The binder covered the edge of a β-sheet near the N-terminus of the ribosomal subunit interface protein from Longimonas, together with one face of the neighbouring helix. An exposed strand like this offers backbone hydrogen bonds to any partner that can lie alongside it.

Target sequence: MNLQLTTRHVTVSPQVQSRVEERLQKLERYYDGIINAEVILSKNNSPAEEKTVEARLDVYQKRLTATGEASTHEDAAKNCADQLRRQLEKYKAQLRRKDKDAHR

Starting nanobody (VHH): QVQLQESGGGLVQAGGSLRLSCAASGSTSGIDATGWYRQAPGKLRELVAAIASDGSIKYADSVKGRFTISRDNAKNTVYLQMNSLKAEDTAVYYCNAVRKRPGERTDYWGQGTQVTVSS

Predicted starting complex, target first:
């Protein structure tokens, strides 16, 4: 899949960026029809300035979105990817129902 | 959005040559640099070569004198000419583009193309 990663008002090491990218790229293991991934690394407005990872996946006729927050961008990406994995599983189940209906 | 499409990878014997292409499409105005990274199994992704919008070029020490990056602005395409290939050049090669704005940096990545150098 094509991937873009944006940092907004945060400084993130190349190593952390690569680990975030790898975690989101692994989502292709659950569904190979992901066209694009948009990933945004930021921080929230809390006094702790928790790290935020938002990701948007383009699939056929749908965009899947999730946001993770944690003390590190790696952990925020894990939380975000776990949410997207569940959405991908649901999306695949919906495709199986549509495929059965088309054969009727 | 900027989409990057790599091509030109494949299997080649040591000492051989390959030319990689990276075609950019979409909203390509304002790209500050385009380049090539590679990642071998079990290793970190590393810079190979990059060309900035002002024309300045960087190479990794391991490829200097063997690889040449070039750009065709009319085609929105960046090339990597890879000569005198070695087994250690075996990797997935990724095209990367960077856009910088105040407070923001965006990295765009292609899907990658496999380069395999047989001895």
């Amino acid at each position: 899949m094509n991937l873009q990663l944006t940092t907004r008002h945060v400084t993130v090491s190349p190593q952390v960026q690569s680990r975030v990218e790898e975690r989101l790229q692994k989502l292709e293991r659950y569904y190979d029809g992901i066209i694009n991934a948009e990933v945004i690394l930021s921080k929230n407005n809390s006094p702790a300035e928790e790290k935020t990872v938002e990701a948007r996946l383009d699939v056929y006729q749908k965009r899947l979105t999730a946001t993770g927050e944690a003390s590190t961008h790696e952990d925020a990406a894990k939380n975000c990817a776990d949410q997207l994995r569940r959405q991908l599983e649901k999306y695949k189940a919906q495709l199986r129902r549509k495929d059965k209906d088309a054969h009727r | 959005q900027v989409q990057l499409q790599e091509s030109g990878g494949g299997l080649v014997q040591a000492g051989g040559s390959l030319r990689l292409s990276c075609a950019a499409s979409g909203s390509t105005s304002g790209i500050d640099a385009t380049g090539w990274y590679r990642q071998a199994p079990g290793k970190l992704r590393e810079l190979v070569a990059a060309i900035a919008s002002d024309g300045s070029i960087k190479y990794a020490d391991s490829v200097k004198g063997r690889f040449t990056i070039s750009r065709d602005n009319a085609k929105n395409t960046v090339y990597l000419q890879m000569n005198s290939l070695k087994a250690e050049d075996t990797a997935v090669y990724y095209c990367n583009a960077v856009r910088k704005r105040p407070g923001e940096r965006t990295d765009y990545w292609g899907q990658g193309t496999q380069v395999t150098v047989s001895s």

All structures and outcomes here were computed, so gains and losses describe predictions rather than measured affinities. Numbering is sequential along each chain and follows no antibody scheme.

In the starting design, the first template, binder residues G103, R105 and D107 of the CDR3 loop and framework W109 paired backbone to backbone with target H9, T7, L5 and L3, respectively. Between them, binder E104 formed a salt bridge with target R8, T106 hydrogen-bonded to target T6, and Y108 rested against target Q4. Every replacement below was in the binder's CDR3.

## Variant 1

G103E+R105P+Y108W gave a large predicted loss. No reliable pose emerged, so new contacts could not be read. Proline lacks an amide hydrogen and may have broken the pairing with target T7, although its effect was not isolated.

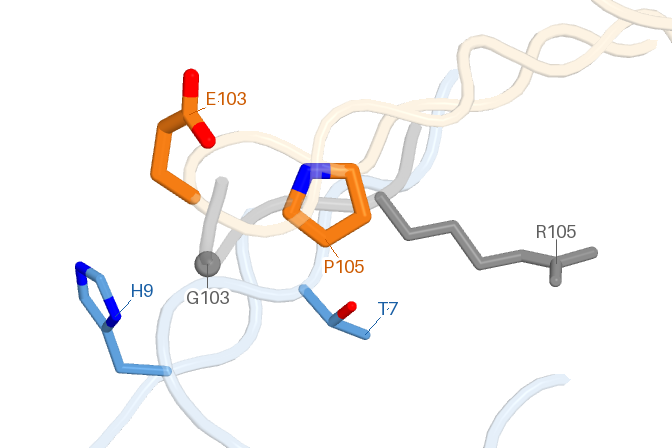
G103E+R105P overlaid on the template's pose near target T7 and H9, with old side chains gray, new ones orange and target residues blue. The close-ups each come from a single predicted structure, whose polar contacts are dashed; the text counts only contacts that most of the models share.

## Variant 2

R105I alone came out far behind in the prediction, and the binder could not be placed with confidence. R105 had held target T7 through its backbone, which isoleucine could also do in principle, so the contacts did not explain the loss.

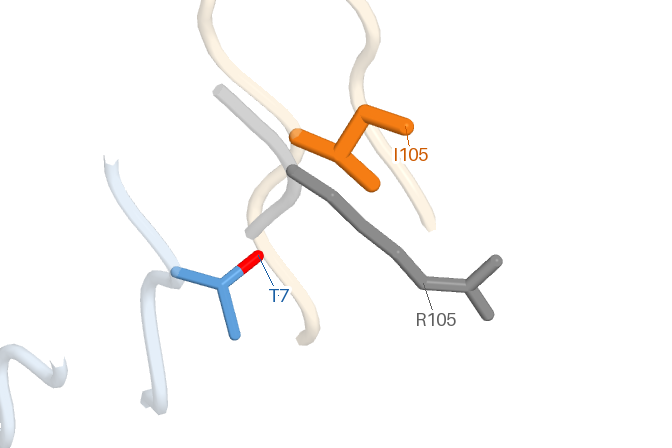
R105I overlaid on the template's pose beside target T7.

## Variant 3

With E104R+R105K+Y108N, computed binding went down sharply and the pose was uncertain. Arginine at 104 would face target R8 with a like charge where a salt bridge had been. Repulsion was a plausible cause, but the other replacements could have contributed.

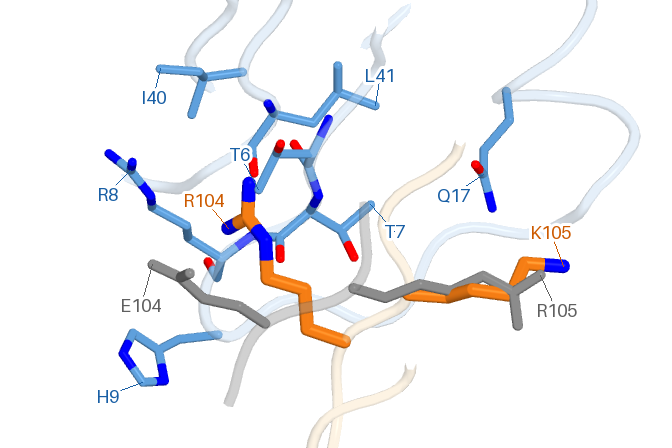
E104R+R105K on the template's pose, near target T6, T7, R8 and H9.

## Variant 4

T106I+D107G+Y108L fell far behind in the prediction, leaving no dependable complex. Isoleucine lacks the hydroxyl that threonine offered target T6, and flexible glycine may have loosened the pairing with target L5.

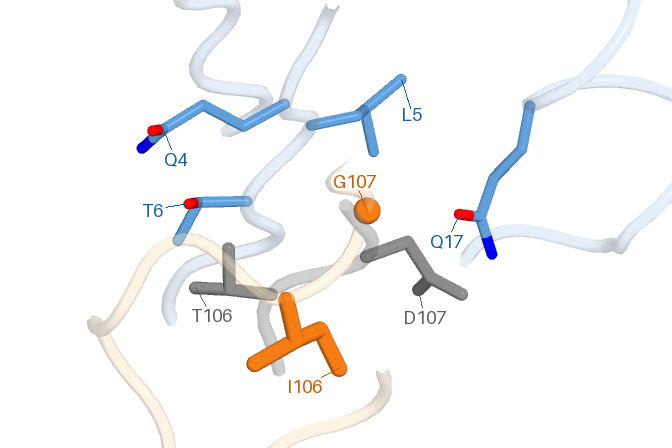
T106I+D107G on the template's pose, near target Q4, L5 and T6.

## Variant 5

E104D+R105Q+D107Y brought a predicted loss. D104 kept the salt bridge to target R8, Q105 and Y107 kept their backbone pairing, and the tyrosine lay against target T7 and Q17. However, binder W109 lost its hydrogen bonds to target L3 and E21, and binder Q1 its bond to target E38. The added packing apparently did not compensate.

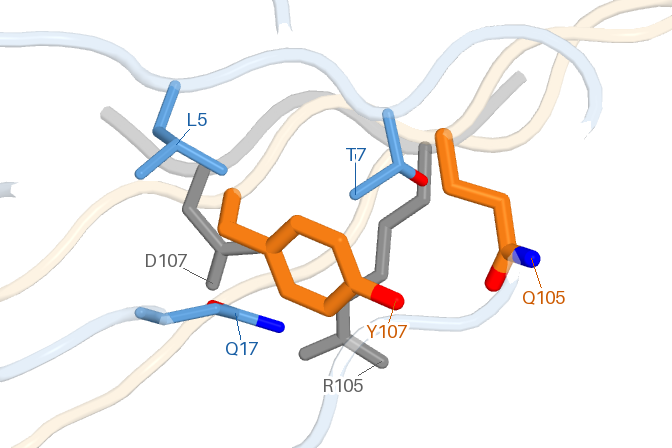
R105Q+D107Y with target L5, T7 and Q17.

## Variant 6

G103E+D107R+Y108I came out ahead in the prediction and became the template. D107 had only paired with the backbone of target L5. R107 also reached the helix, hydrogen-bonding to and packing against target Q17 and forming a salt bridge with target E21, which binder R45 gave up. A long, positive side chain seemed well suited to that acidic partner.

E103 added packing and a hydrogen bond at target H9, while I108 kept the contact with target Q4. This variant could not apportion credit among the replacements.

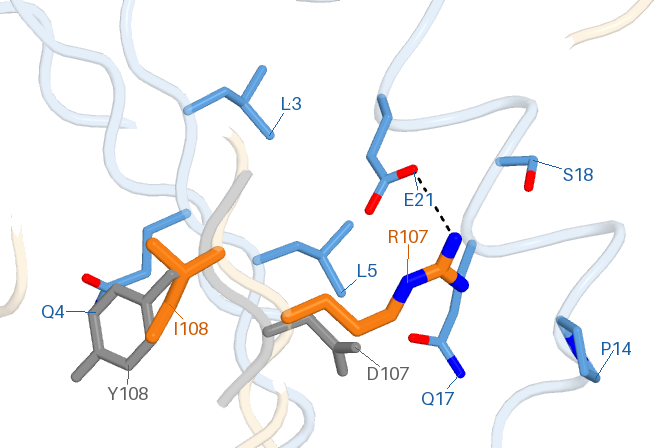
D107R+Y108I with target Q4, L5, Q17 and E21.

## Variant 7

A large predicted loss followed R99N+E103R+R107N, with no trustworthy pose. Binder R99 had made no steady contact. Asparagine at 107, short and neutral, could not preserve the salt bridge to target E21, which may have mattered alongside the charge reversal next to target H9.

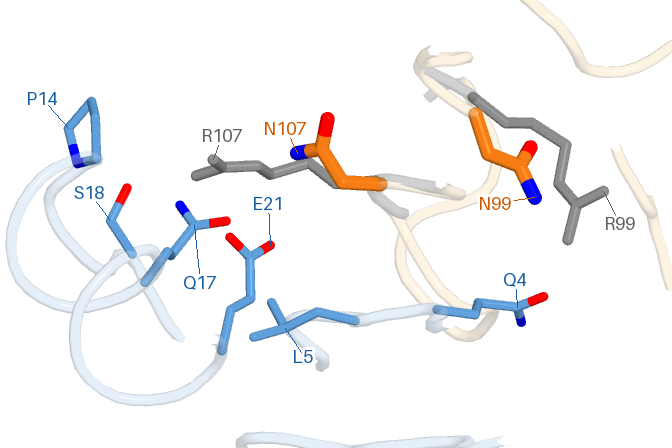
R99N+R107N on the template's pose, near target L5, Q17 and E21.

## Variant 8

E103G+R105P+R107Y sent computed binding far down, and the binder's placement was unresolved. Proline again threatened the pairing with target T7, while tyrosine removed the charge facing target E21. The effect of glycine could not be separated from these.

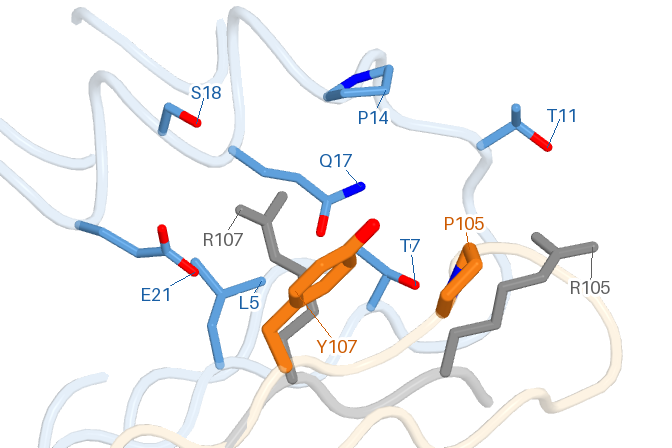
R105P+R107Y on the template's pose, near target T7, Q17 and E21.

## Variant 9

R105P+R107Y+I108Y also finished far behind in the prediction, without a credible pose. Tyrosines at 107 and 108 had been compatible with strand pairing in variant 5, so suspicion fell mainly on proline, which accompanied a large loss whenever it occupied 105.

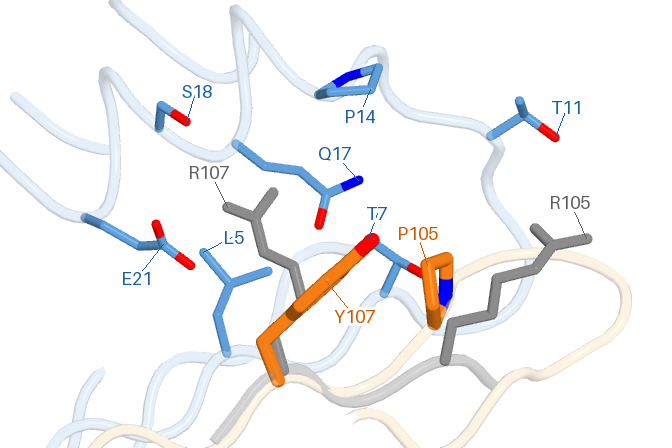
R105P+R107Y overlaid on the template's pose beside target L5, T7 and E21.

## Variant 10

The single reversion E103G produced a predicted gain and was carried forward. Glycine kept the backbone bond to target H9 while shedding glutamate's extra contacts there. Binder V2 gained a backbone hydrogen bond to target Q4, whereas T106 lost its packing against that residue and R107 its hydrogen bond to target Q17.

The contacts did not readily explain the gain; perhaps glycine let the loop bend with less strain. The template now differed from the start only by D107R+Y108I, suggesting that variant 6 had improved despite its glutamate.

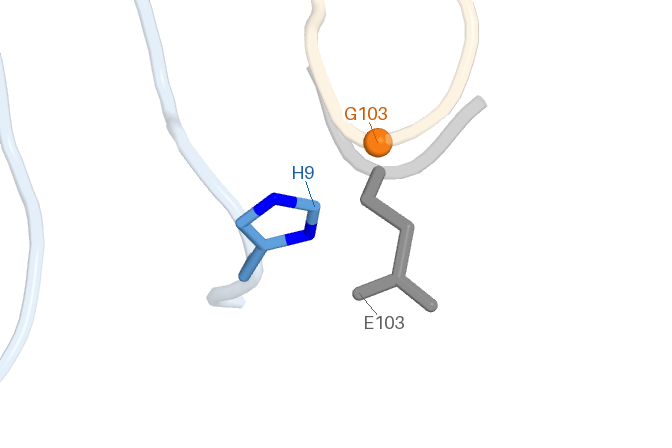
E103G beside target H9.

## Variant 11

Computed binding went down with R105K+R107K+I108V. In the template, R107 hydrogen-bonded to target S18 and the backbone of P14, and lay against Q17. K107 retained the salt bridge to target E21, but had only a hydrogen bond to Q17 in place of those contacts. Arginine's broad guanidinium group may therefore have supplied more than charge. K105 and V108 kept their predecessors' contacts, though either could have shared in the loss.

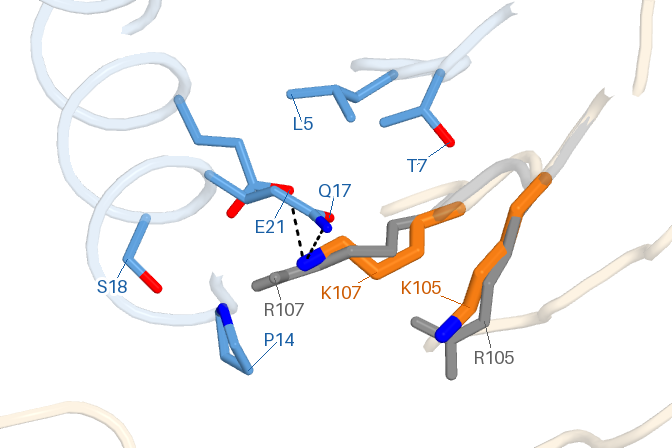
R105K+R107K with target T7, P14, Q17, S18 and E21.

## Variant 12

G103S+R105Q+R107P led to a large predicted loss. The binder adopted a different pose, with S103 hydrogen-bonded to target D99, Q105 against target Y60 and P107 against target G33. Proline at 107 could neither donate a backbone hydrogen bond to target L5 nor bridge to E21, which probably helped to dislodge the loop.

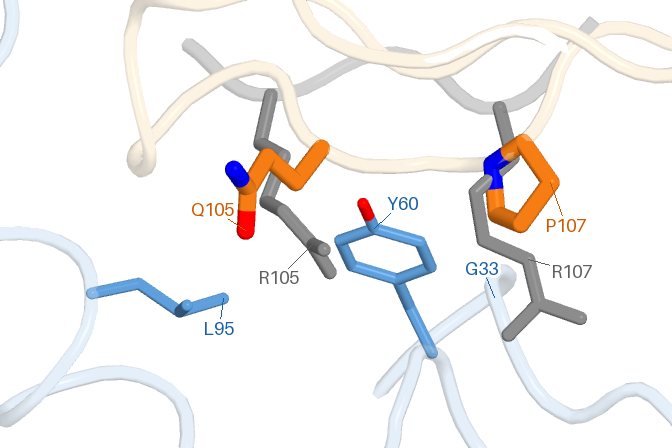
R105Q+R107P near target G33, Y60 and L95, with the template laid onto the variant's pose.

## Variant 13

G103N+T106S+I108R came out behind in the prediction. N103 added packing against target H9, and R108 touched target N2 and Q4 and hydrogen-bonded to Q4 and N36. S106, however, lacked threonine's hydrogen bond to target T6. Losing that bond, or the glycine, may have outweighed the added contacts.

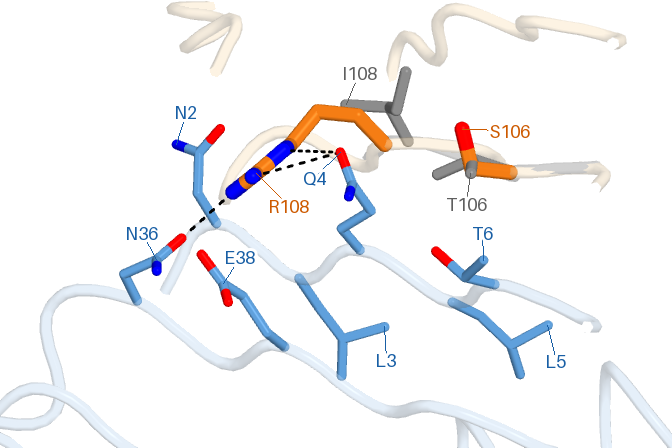
T106S+I108R with target N2, Q4, T6 and N36.

## Variant 14

For G103D+E104W+T106D, the predicted loss was large and no pose was convincing. Tryptophan removed the charge that paired with target R8, and aspartate, a poor strand former, replaced the threonine beside target T6. Either could have compounded the loss of glycine.

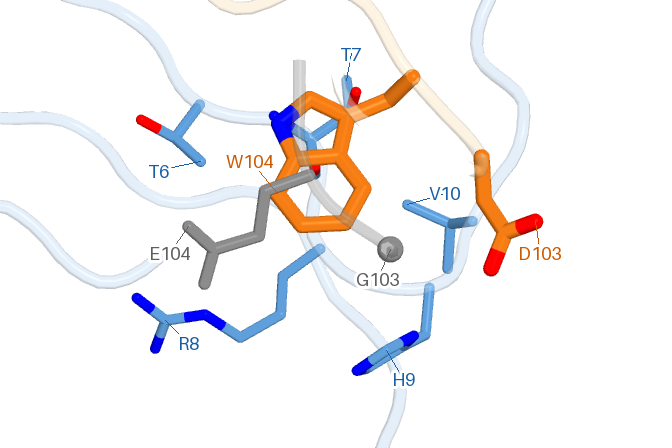
G103D+E104W on the template's pose, near target T6, R8 and H9.

## Variant 15

G103A alone lowered computed binding. Alanine kept the backbone bond to target H9 and added packing there. Other contacts appeared too, but binder V2 lost its bond to target Q4. As in variant 10, glycine was preferred to a residue that touched H9 more, suggesting that even a methyl group altered how the binder settled.

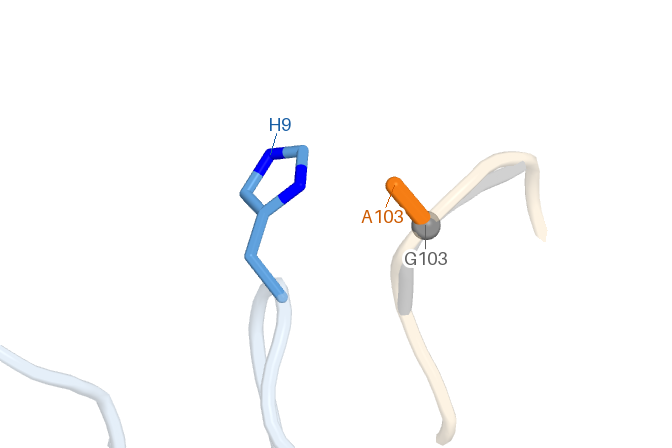
G103A beside target H9.

## Variant 16

R105Y left computed binding about level, so the template kept arginine. Tyrosine preserved the backbone hydrogen bonds with target T7, while binder L4 gained one to target N2 and T106 shifted its packing from target T6 to Q4. Positive charge thus seemed dispensable at 105, and isoleucine's earlier loss may have reflected its shape, branched close to the backbone.

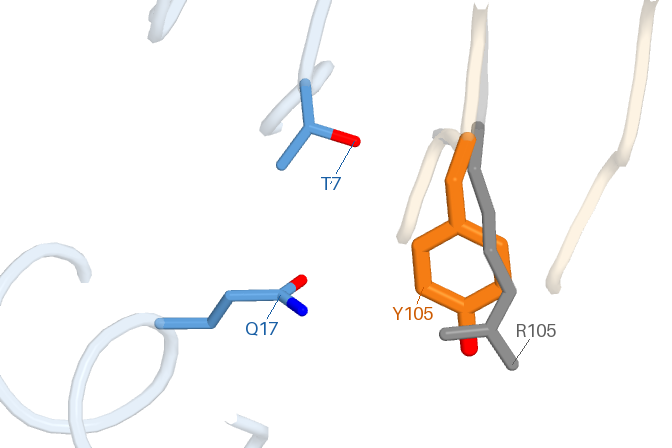
R105Y with target T7 and Q17.

## What this target wants

The best design overall was variant 10, which carried D107R+Y108I and came out ahead of the start with a confidently predicted interface.

Final sequence: QVQLQESGGGLVQAGGSLRLSCAASGSTSGIDATGWYRQAPGKLRELVAAIASDGSIKYADSVKGRFTISRDNAKNTVYLQMNSLKAEDTAVYYCNAVRKRPGERTRIWGQGTQVTVSS

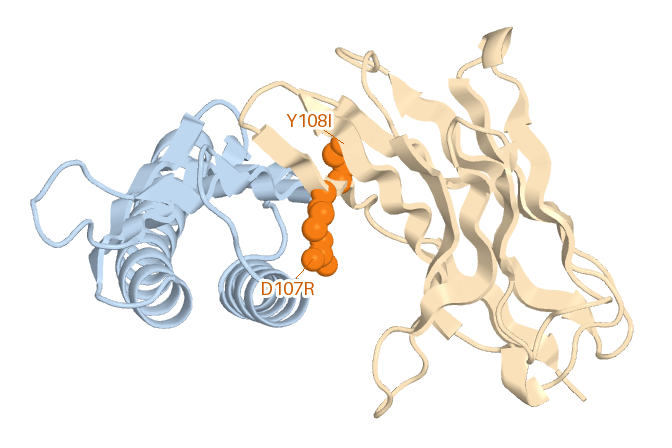
The whole final complex, with the target pale blue, the binder pale orange and the side chains changed from the start as orange spheres.

The predictions favored a binder that extended the target's sheet through the backbones of positions 103, 105, 107 and 109. Along that strand, they favored glycine at 103, an acidic residue at 104 facing target R8, threonine at 106 beside target T6, and arginine at 107 reaching target P14, Q17, S18 and E21. Isoleucine at 108 rested against target Q4, while framework W109 and Q111 covered target E21 and M1. Position 105 accepted arginine or tyrosine. Only 103 and 105 were varied alone, so the other preferences remained inferences from combined replacements.

The predictions disfavored alanine or glutamate at 103 and isoleucine at 105 and, less directly, proline within the paired strand or removal of the charges facing target R8 and E21. Extra contacts alone were no assurance of a predicted gain.